Researcher: The target is a gammaproteobacterial DNA mismatch endonuclease, a patch repair protein: MADVHNTEQRRKNMRAIKSRDTSIEIQVRRILWHAGYRYRLNVKALPGKPDIYLPKYRAVIQINGCLWHGHNCPQFVLPKTRTEFWRNKIKDNVRRDLKSVAALHDKGLRLLVIWECALQGKARLDNRYTYNLLNRWLSSTELLANIDKQGLSSTTLYEFKSQINPSLTES

The starting design is an 84-residue minibinder: QVSERLRRQAEVLLRFMAELAGSPEEKRRTREAARRLRSSPAYERILEAGAAAARSSSGSRRNRENVFLLKVYRGFKKELARLQ

A model of the two together, with the target as the first chain:
Amino acid sequence: MADVHNTEQRRKNMRAIKSRDTSIEIQVRRILWHAGYRYRLNVKALPGKPDIYLPKYRAVIQINGCLWHGHNCPQFVLPKTRTEFWRNKIKDNVRRDLKSVAALHDKGLRLLVIWECALQGKARLDNRYTYNLLNRWLSSTELLANIDKQGLSSTTLYEFKSQINPSLTES
Amino acid sequence: QVSERLRRQAEVLLRFMAELAGSPEEKRRTREAARRLRSSPAYERILEAGAAAARSSSGSRRNRENVFLLKVYRGFKKELARLQ
């Protein structure tokens, strides 16, 4: 007989994580919807399984949690318990993110990363401004960009390092 | 010809890839492989292939720089796997 209590606790933990991510995703989807963009959701066949795909613009949007993706922002704090385990796990995610950028480019796709801190918390961007940033990038031909608390920046793989918290790569 | 700026960016990328290895042993192996790659003829071939791809691409300077780095990344990834 399976241990129902352990399974139920795992489900509660996963639901809490998904609920937070879903709220951020819904916020972005609403902005796109009201603006009249056509998009597809949760495209698992594409590299990185991006949250949002806009075929007309050859563009994908990925919404990244700042802890899980190692964002270089004040909200990133490595857990104090099992710190090396979590450092390595987050580093694996960053490595996969880098691989996904290259794989998306091989498919002719542009990538926008929206960091969680841009859309939640005290210093979050307002929706109208976020819409303007989304519209600006979608109308461009820039291959890689980020939206964080500072707004939209077009980037390259060189600048990818600066978006990642240096504590992840320090010995 | 690969400019000094692009060479510096490629060097930063290679070091970053090595630092992203998860386990301490994997990191050590990847750093050693990166060192061997840096001193091999393959390094210059990878950079030149990236520069050629960037010259053939259209768009902004930033897009062409990205084309360079994405091509170089793929070359580095392949060679790092071979050297381990």

Where does it sit?

Modeller: Its first and fourth helices lie against the target helix running from K91 to D106, the stretch from T141 to L143, and the segment from S154 to K161. The site mixes hydrophobic side chains, charges and exposed backbone. Every structure and outcome here is computed, with nothing measured.

Researcher: With the starting design as the baseline, should the binder swaps E19F and L69F be avoided?

Modeller: Yes, predicted binding drops. Near the end of helix 1, E19 makes a backbone hydrogen bond with target K91. F19 packs on target K91, L168 and T169, but that bond goes, as does the one from binder A21. On helix 4, F69 keeps target Y158 but trades L157 for T156. The added packing may not repay the lost bonds.

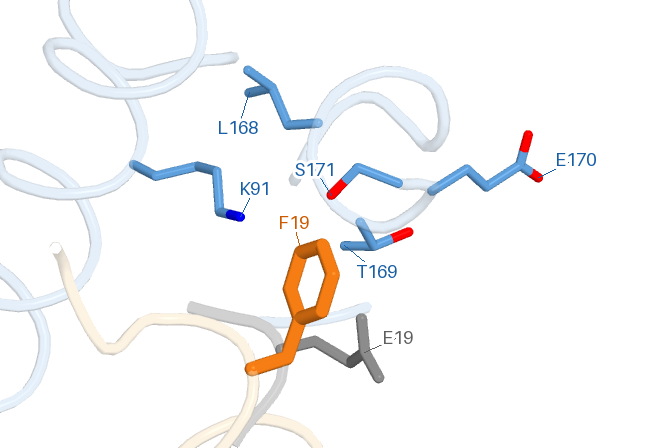
E19F beside target K91, L168 and T169, with the old side chain gray, the new one orange and target residues blue. Throughout, dashed lines are the polar contacts of just the one model drawn; the discussion ignores those that don't recur across predictions.

Researcher: Should I expect L20Q with Y73E to boost binding?

Modeller: No, expect a steep decline, with no reliable pose predicted. Binder L20 rests on target V94 and R95, and Y73, on helix 4, covers target L98, K99, A102 and L157. Glutamine and glutamate are probably poor covers for this largely nonpolar surface.

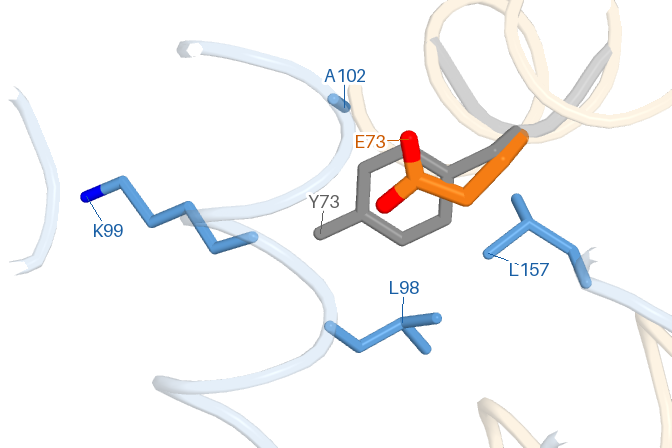
Y73E overlaid on the baseline pose, with target L98, K99, A102 and L157.

Researcher: Does K27R with L70E undermine what the baseline does well?

Modeller: Yes, severely: the prediction cannot place this candidate with confidence. On helix 2, R27 retains the positive charge that sits near target K91. L70 packs on target V101, A102, H105 and L157, so glutamate would bury a charge there, close to target D106. That is the likelier culprit, though neither swap appears alone.

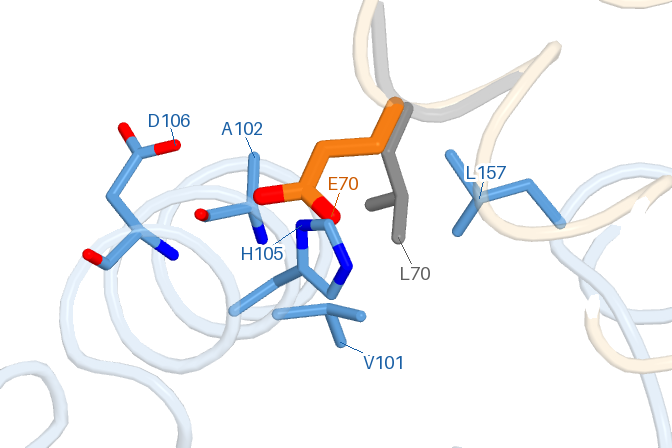
L70E overlaid on the baseline pose, with target V101, A102, H105, D106 and L157.

Researcher: Should E65H with N66P be avoided?

Modeller: Yes, predicted binding collapses, leaving no trustworthy pose. Both original residues touch target T156 from helix 4, and N66 also hydrogen-bonds to the backbone of target L157. Proline cannot donate that bond and tends to break helices.

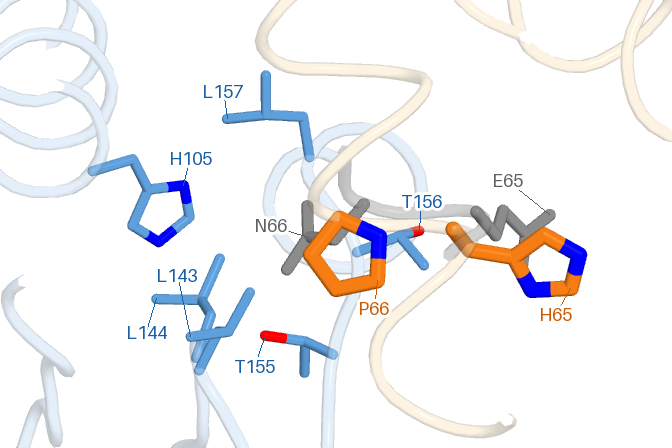
N66P and E65H near target H105, L143, T156 and L157.

Researcher: Is a boost likely from V12M and N63I?

Modeller: No, a decline is predicted. On helix 1, M12 keeps target Y158 but loses K161. On helix 4, the N63 amide bonds to the backbone of target T141 and L143, whereas isoleucine merely packs on T141. Binder S60 also loses its hydrogen bond to target E142, so this edge of the site seems to need polar partners.

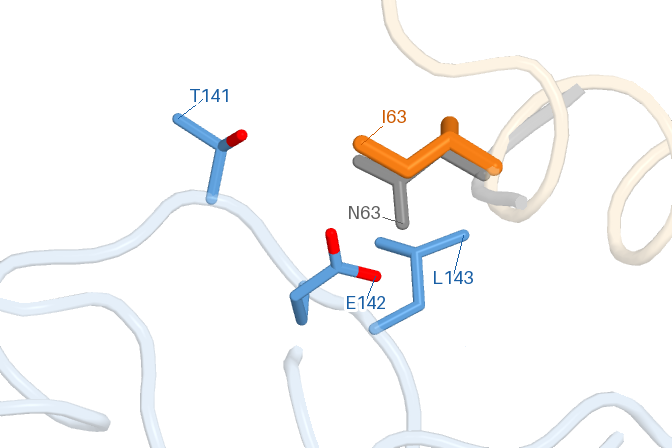
N63I beside target T141, E142 and L143.

Researcher: Do S60E and N66E undermine the baseline?

Modeller: Yes, the predicted loss is large, and the binder shifts pose. In the loop before helix 4, E60 gives up serine's bond to target E142 and could repel that residue. E66 cannot donate asparagine's hydrogen bond to the target backbone. It ends up by target L152, salt-bridged to R136, which does not rescue the candidate.

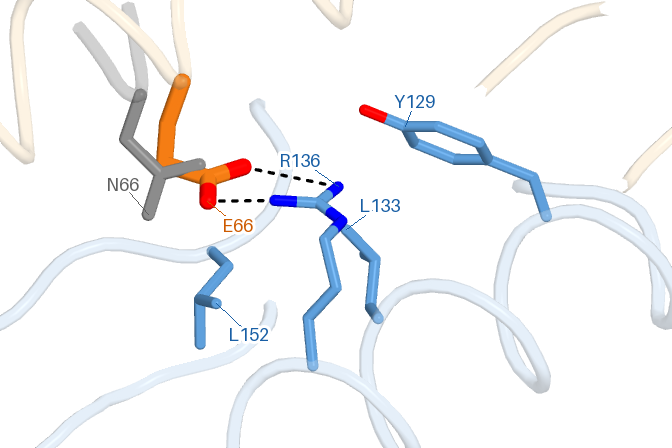
N66E with the two designs superimposed, near target Y129, L133, R136 and L152.

Researcher: Should I steer clear of S58R with K77E?

Modeller: No, the pair boosts predicted binding, and this candidate becomes the baseline. R58, in a loop, grazes target T141, where serine had no steady contact. On helix 4, K77 sat against target K99, positive against positive. E77 only brushes that lysine, but removing the repulsion plausibly helps. Binder F16 and M17 also gain packing on target L98, while Y73 loses it. Neither swap can take sole credit.

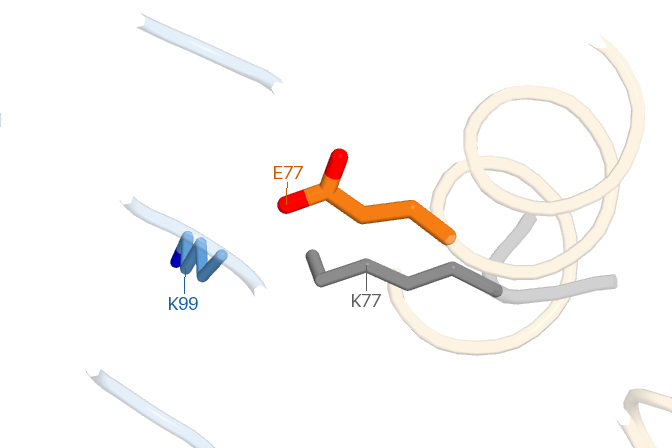
K77E beside target K99.

Researcher: Should I expect E26F and E65K to boost binding?

Modeller: No, expect a sharp fall, with a different modelled pose. E26, on helix 2, forms a salt bridge with target R95, while E65 only skims target T156. Neither replacement holds a steady contact. Losing the bridge looks the more likely cause.

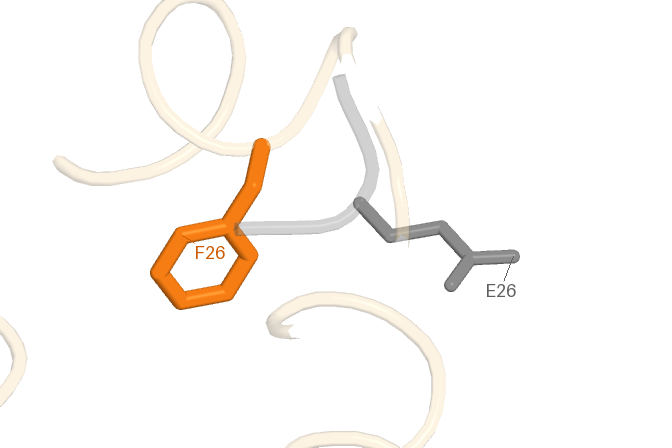
E26F with the two designs superimposed and no target residue close enough to draw.

Researcher: Does G22I with L70A undermine the baseline?

Modeller: No, it builds on it in the prediction, and both swaps carry forward with S58R and K77E. In the loop after helix 1, G22 hardly reaches target N88, whereas isoleucine packs on N88, D92 and R95. A70 keeps just target A102 of leucine's four partners. Binder R62 also gains a salt bridge with target E142, as S60 lets go of it. The new loop packing may drive the gain, but all the pair shows about alanine is that position 70 can be small.

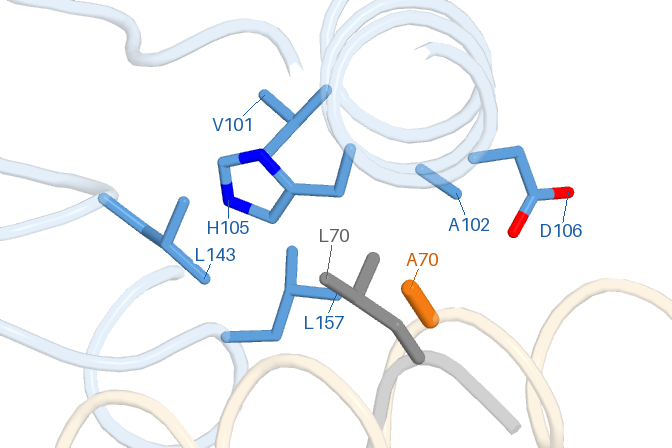
L70A among target V101, A102, H105, D106, L143 and L157.

Researcher: Should E48R and F68A be avoided?

Modeller: Not necessarily; they are about neutral for predicted binding, and the baseline stays. Position 48 on helix 3 and position 68 on helix 4 have no lasting target contact before or after, which probably explains the indifference.

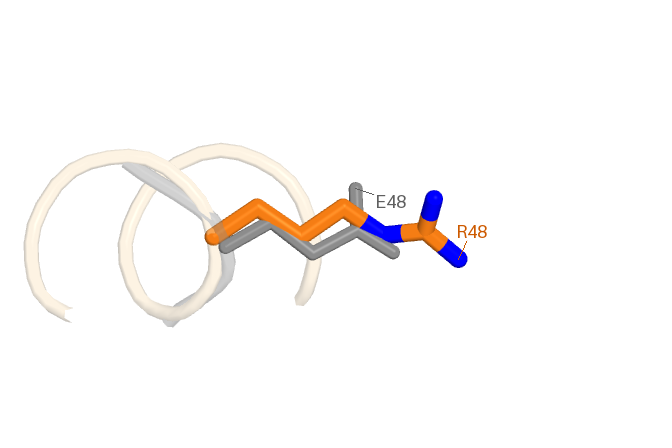
E48R, with no target residue near enough to show.

Researcher: Should I expect a gain from V12H and K27L?

Modeller: No, expect weaker binding. H12 packs on target Y158 as valine does, and position 27 holds no steady contact either way. Nearby, binder L13, F16 and I22 lose target L98, F160 and D92 respectively, though S60 and R62 gain polar contacts. Helix 1 may seat less well, but the swapped residues' own contacts don't explain the drop.

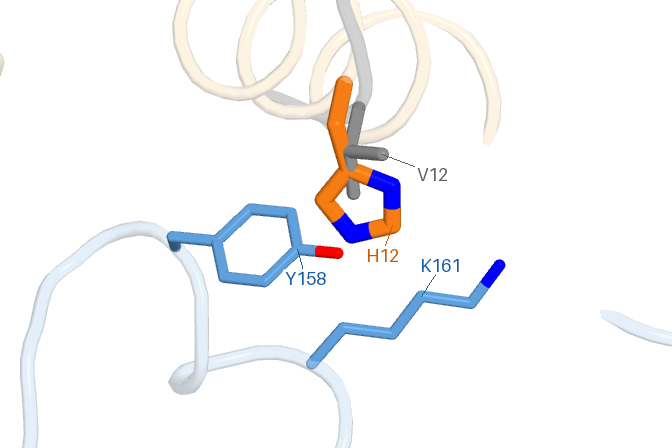
V12H beside target Y158 and K161.

Researcher: Would L20D with Y73W undermine the baseline's hold?

Modeller: Yes, heavily, and the predicted pose changes. D20 leaves target V94 and R95 and only grazes R82. W73 has no stable contact, where tyrosine packs on target L98, K99 and A102. Aspartate is a poor stand-in for leucine, and tryptophan may not fit despite being aromatic.

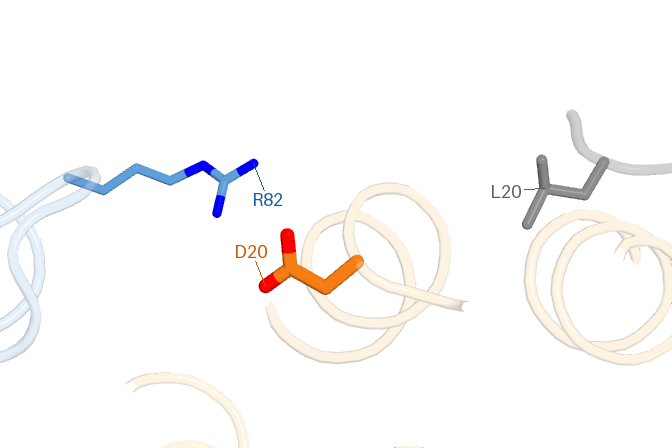
L20D with the two designs superimposed, near target R82.

Researcher: Should N66Y with Y73I be avoided?

Modeller: Yes, predicted binding plunges and the binder sits differently, with neither new residue steadily touching the target. In this baseline, N66 fits among target H105, L143 and T156 and bonds to the backbone of T155 and L157. Tyrosine is probably too large to copy that, and isoleucine lacks the reach and flat face of Y73.

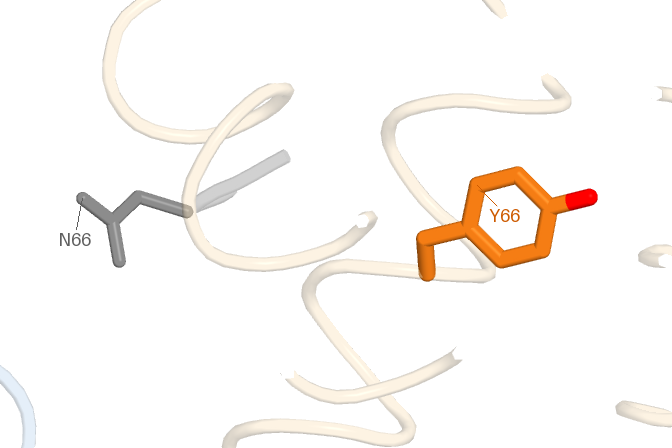
N66Y with the two designs superimposed and no target residue within drawing range.

Researcher: Should I expect E19D and E26Y to improve binding?

Modeller: No, expect a large decline, with no dependable pose. In the baseline, E19 forms a salt bridge with target K161, and E26 forms one with target R95. Aspartate keeps the charge but may fall short, and tyrosine has no charge to offer. Both bridges are at risk, so the blame cannot be divided.

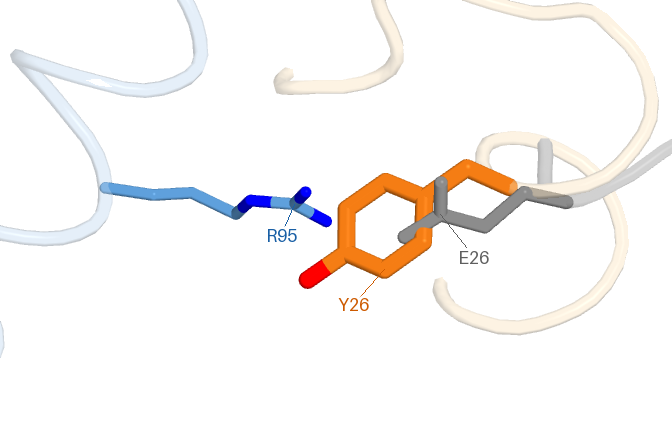
E26Y overlaid on the baseline pose, beside target R95.

Researcher: Do L20V and R74Q undermine the baseline?

Modeller: Yes, the predicted damage is large. V20 loses target V94 and R95 and just brushes target L67, so being hydrophobic may not suffice without leucine's length. On helix 4, neutral Q74 loses arginine's salt bridge with target D106. The backbone bond between binder E19 and target K91 also goes.

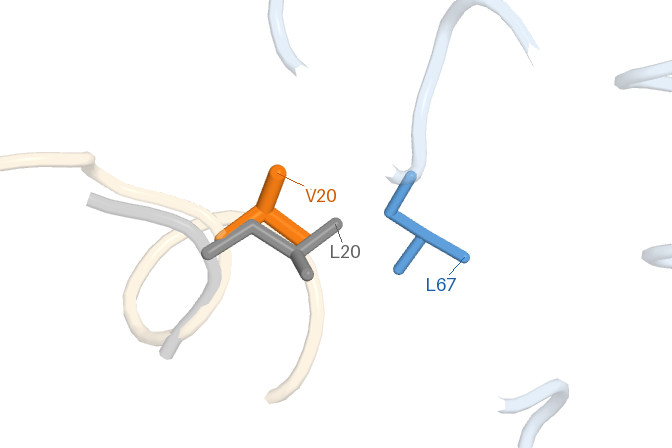
L20V with the two designs superimposed, near target L67.

Researcher: Should V12A with A21P be avoided?

Modeller: Yes, predicted binding drops steeply. A12 still touches target Y158, but neighbouring L13 loses target L98. In the loop, A21 makes a backbone hydrogen bond with target K91, while P21 scarcely touches it. Proline's rigid ring may distort that turn, though the smaller residue at 12 could contribute.

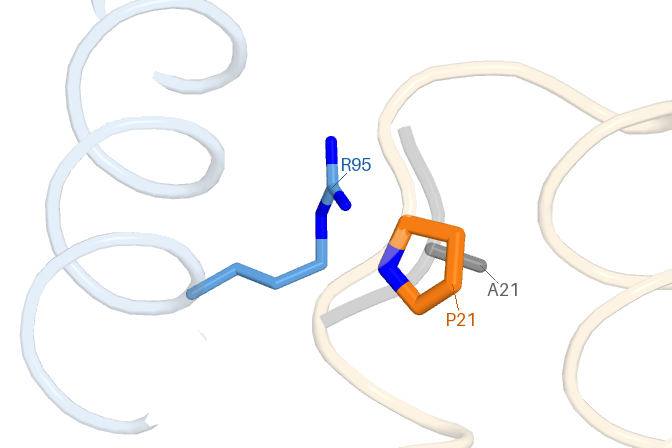
A21P near target R95.

Researcher: Which design comes out best overall?

Modeller: The one carrying G22I, S58R, L70A and K77E. It has a confidently modelled interface and better predicted binding than the start: QVSERLRRQAEVLLRFMAELAISPEEKRRTREAARRLRSSPAYERILEAGAAAARSSRGSRRNRENVFLAKVYRGFEKELARLQ

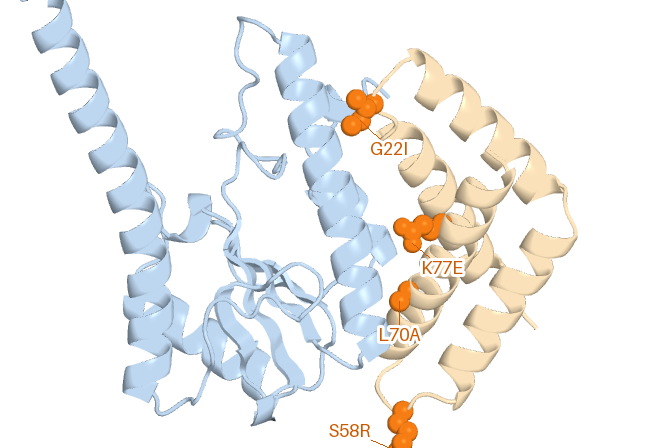
The final complex, target pale blue and binder pale orange, with side chains that differ from the start as orange spheres.

Researcher: So what does this target want from a binder?

Modeller: The swaps all come in pairs, so single-position preferences are inferences. The predictions favor well-fitted nonpolar cover along the target helix: binder L20 on V94 and R95, I22 on N88, D92 and R95, L13 and F16 on L98, and Y73 on L98, K99 and A102. Binder V12 and L69 cover target Y158, and position 70 can be as small as alanine.

They favor asparagines at binder 63 and 66 to bond with exposed target backbone, and a loop that keeps E19 and A21 bonded to target K91. Around the rim, they favor opposite charges: binder E19, E26 and E77 meet target K161, R95 and K99, while binder R62 and R74 meet target E142 and D106.

They disfavor charge at binder 20, 70 or 73, proline at 21 or 66, resizing the residues at 12, 20 or 73, and giving up hydrogen bonds or salt bridges for bulk.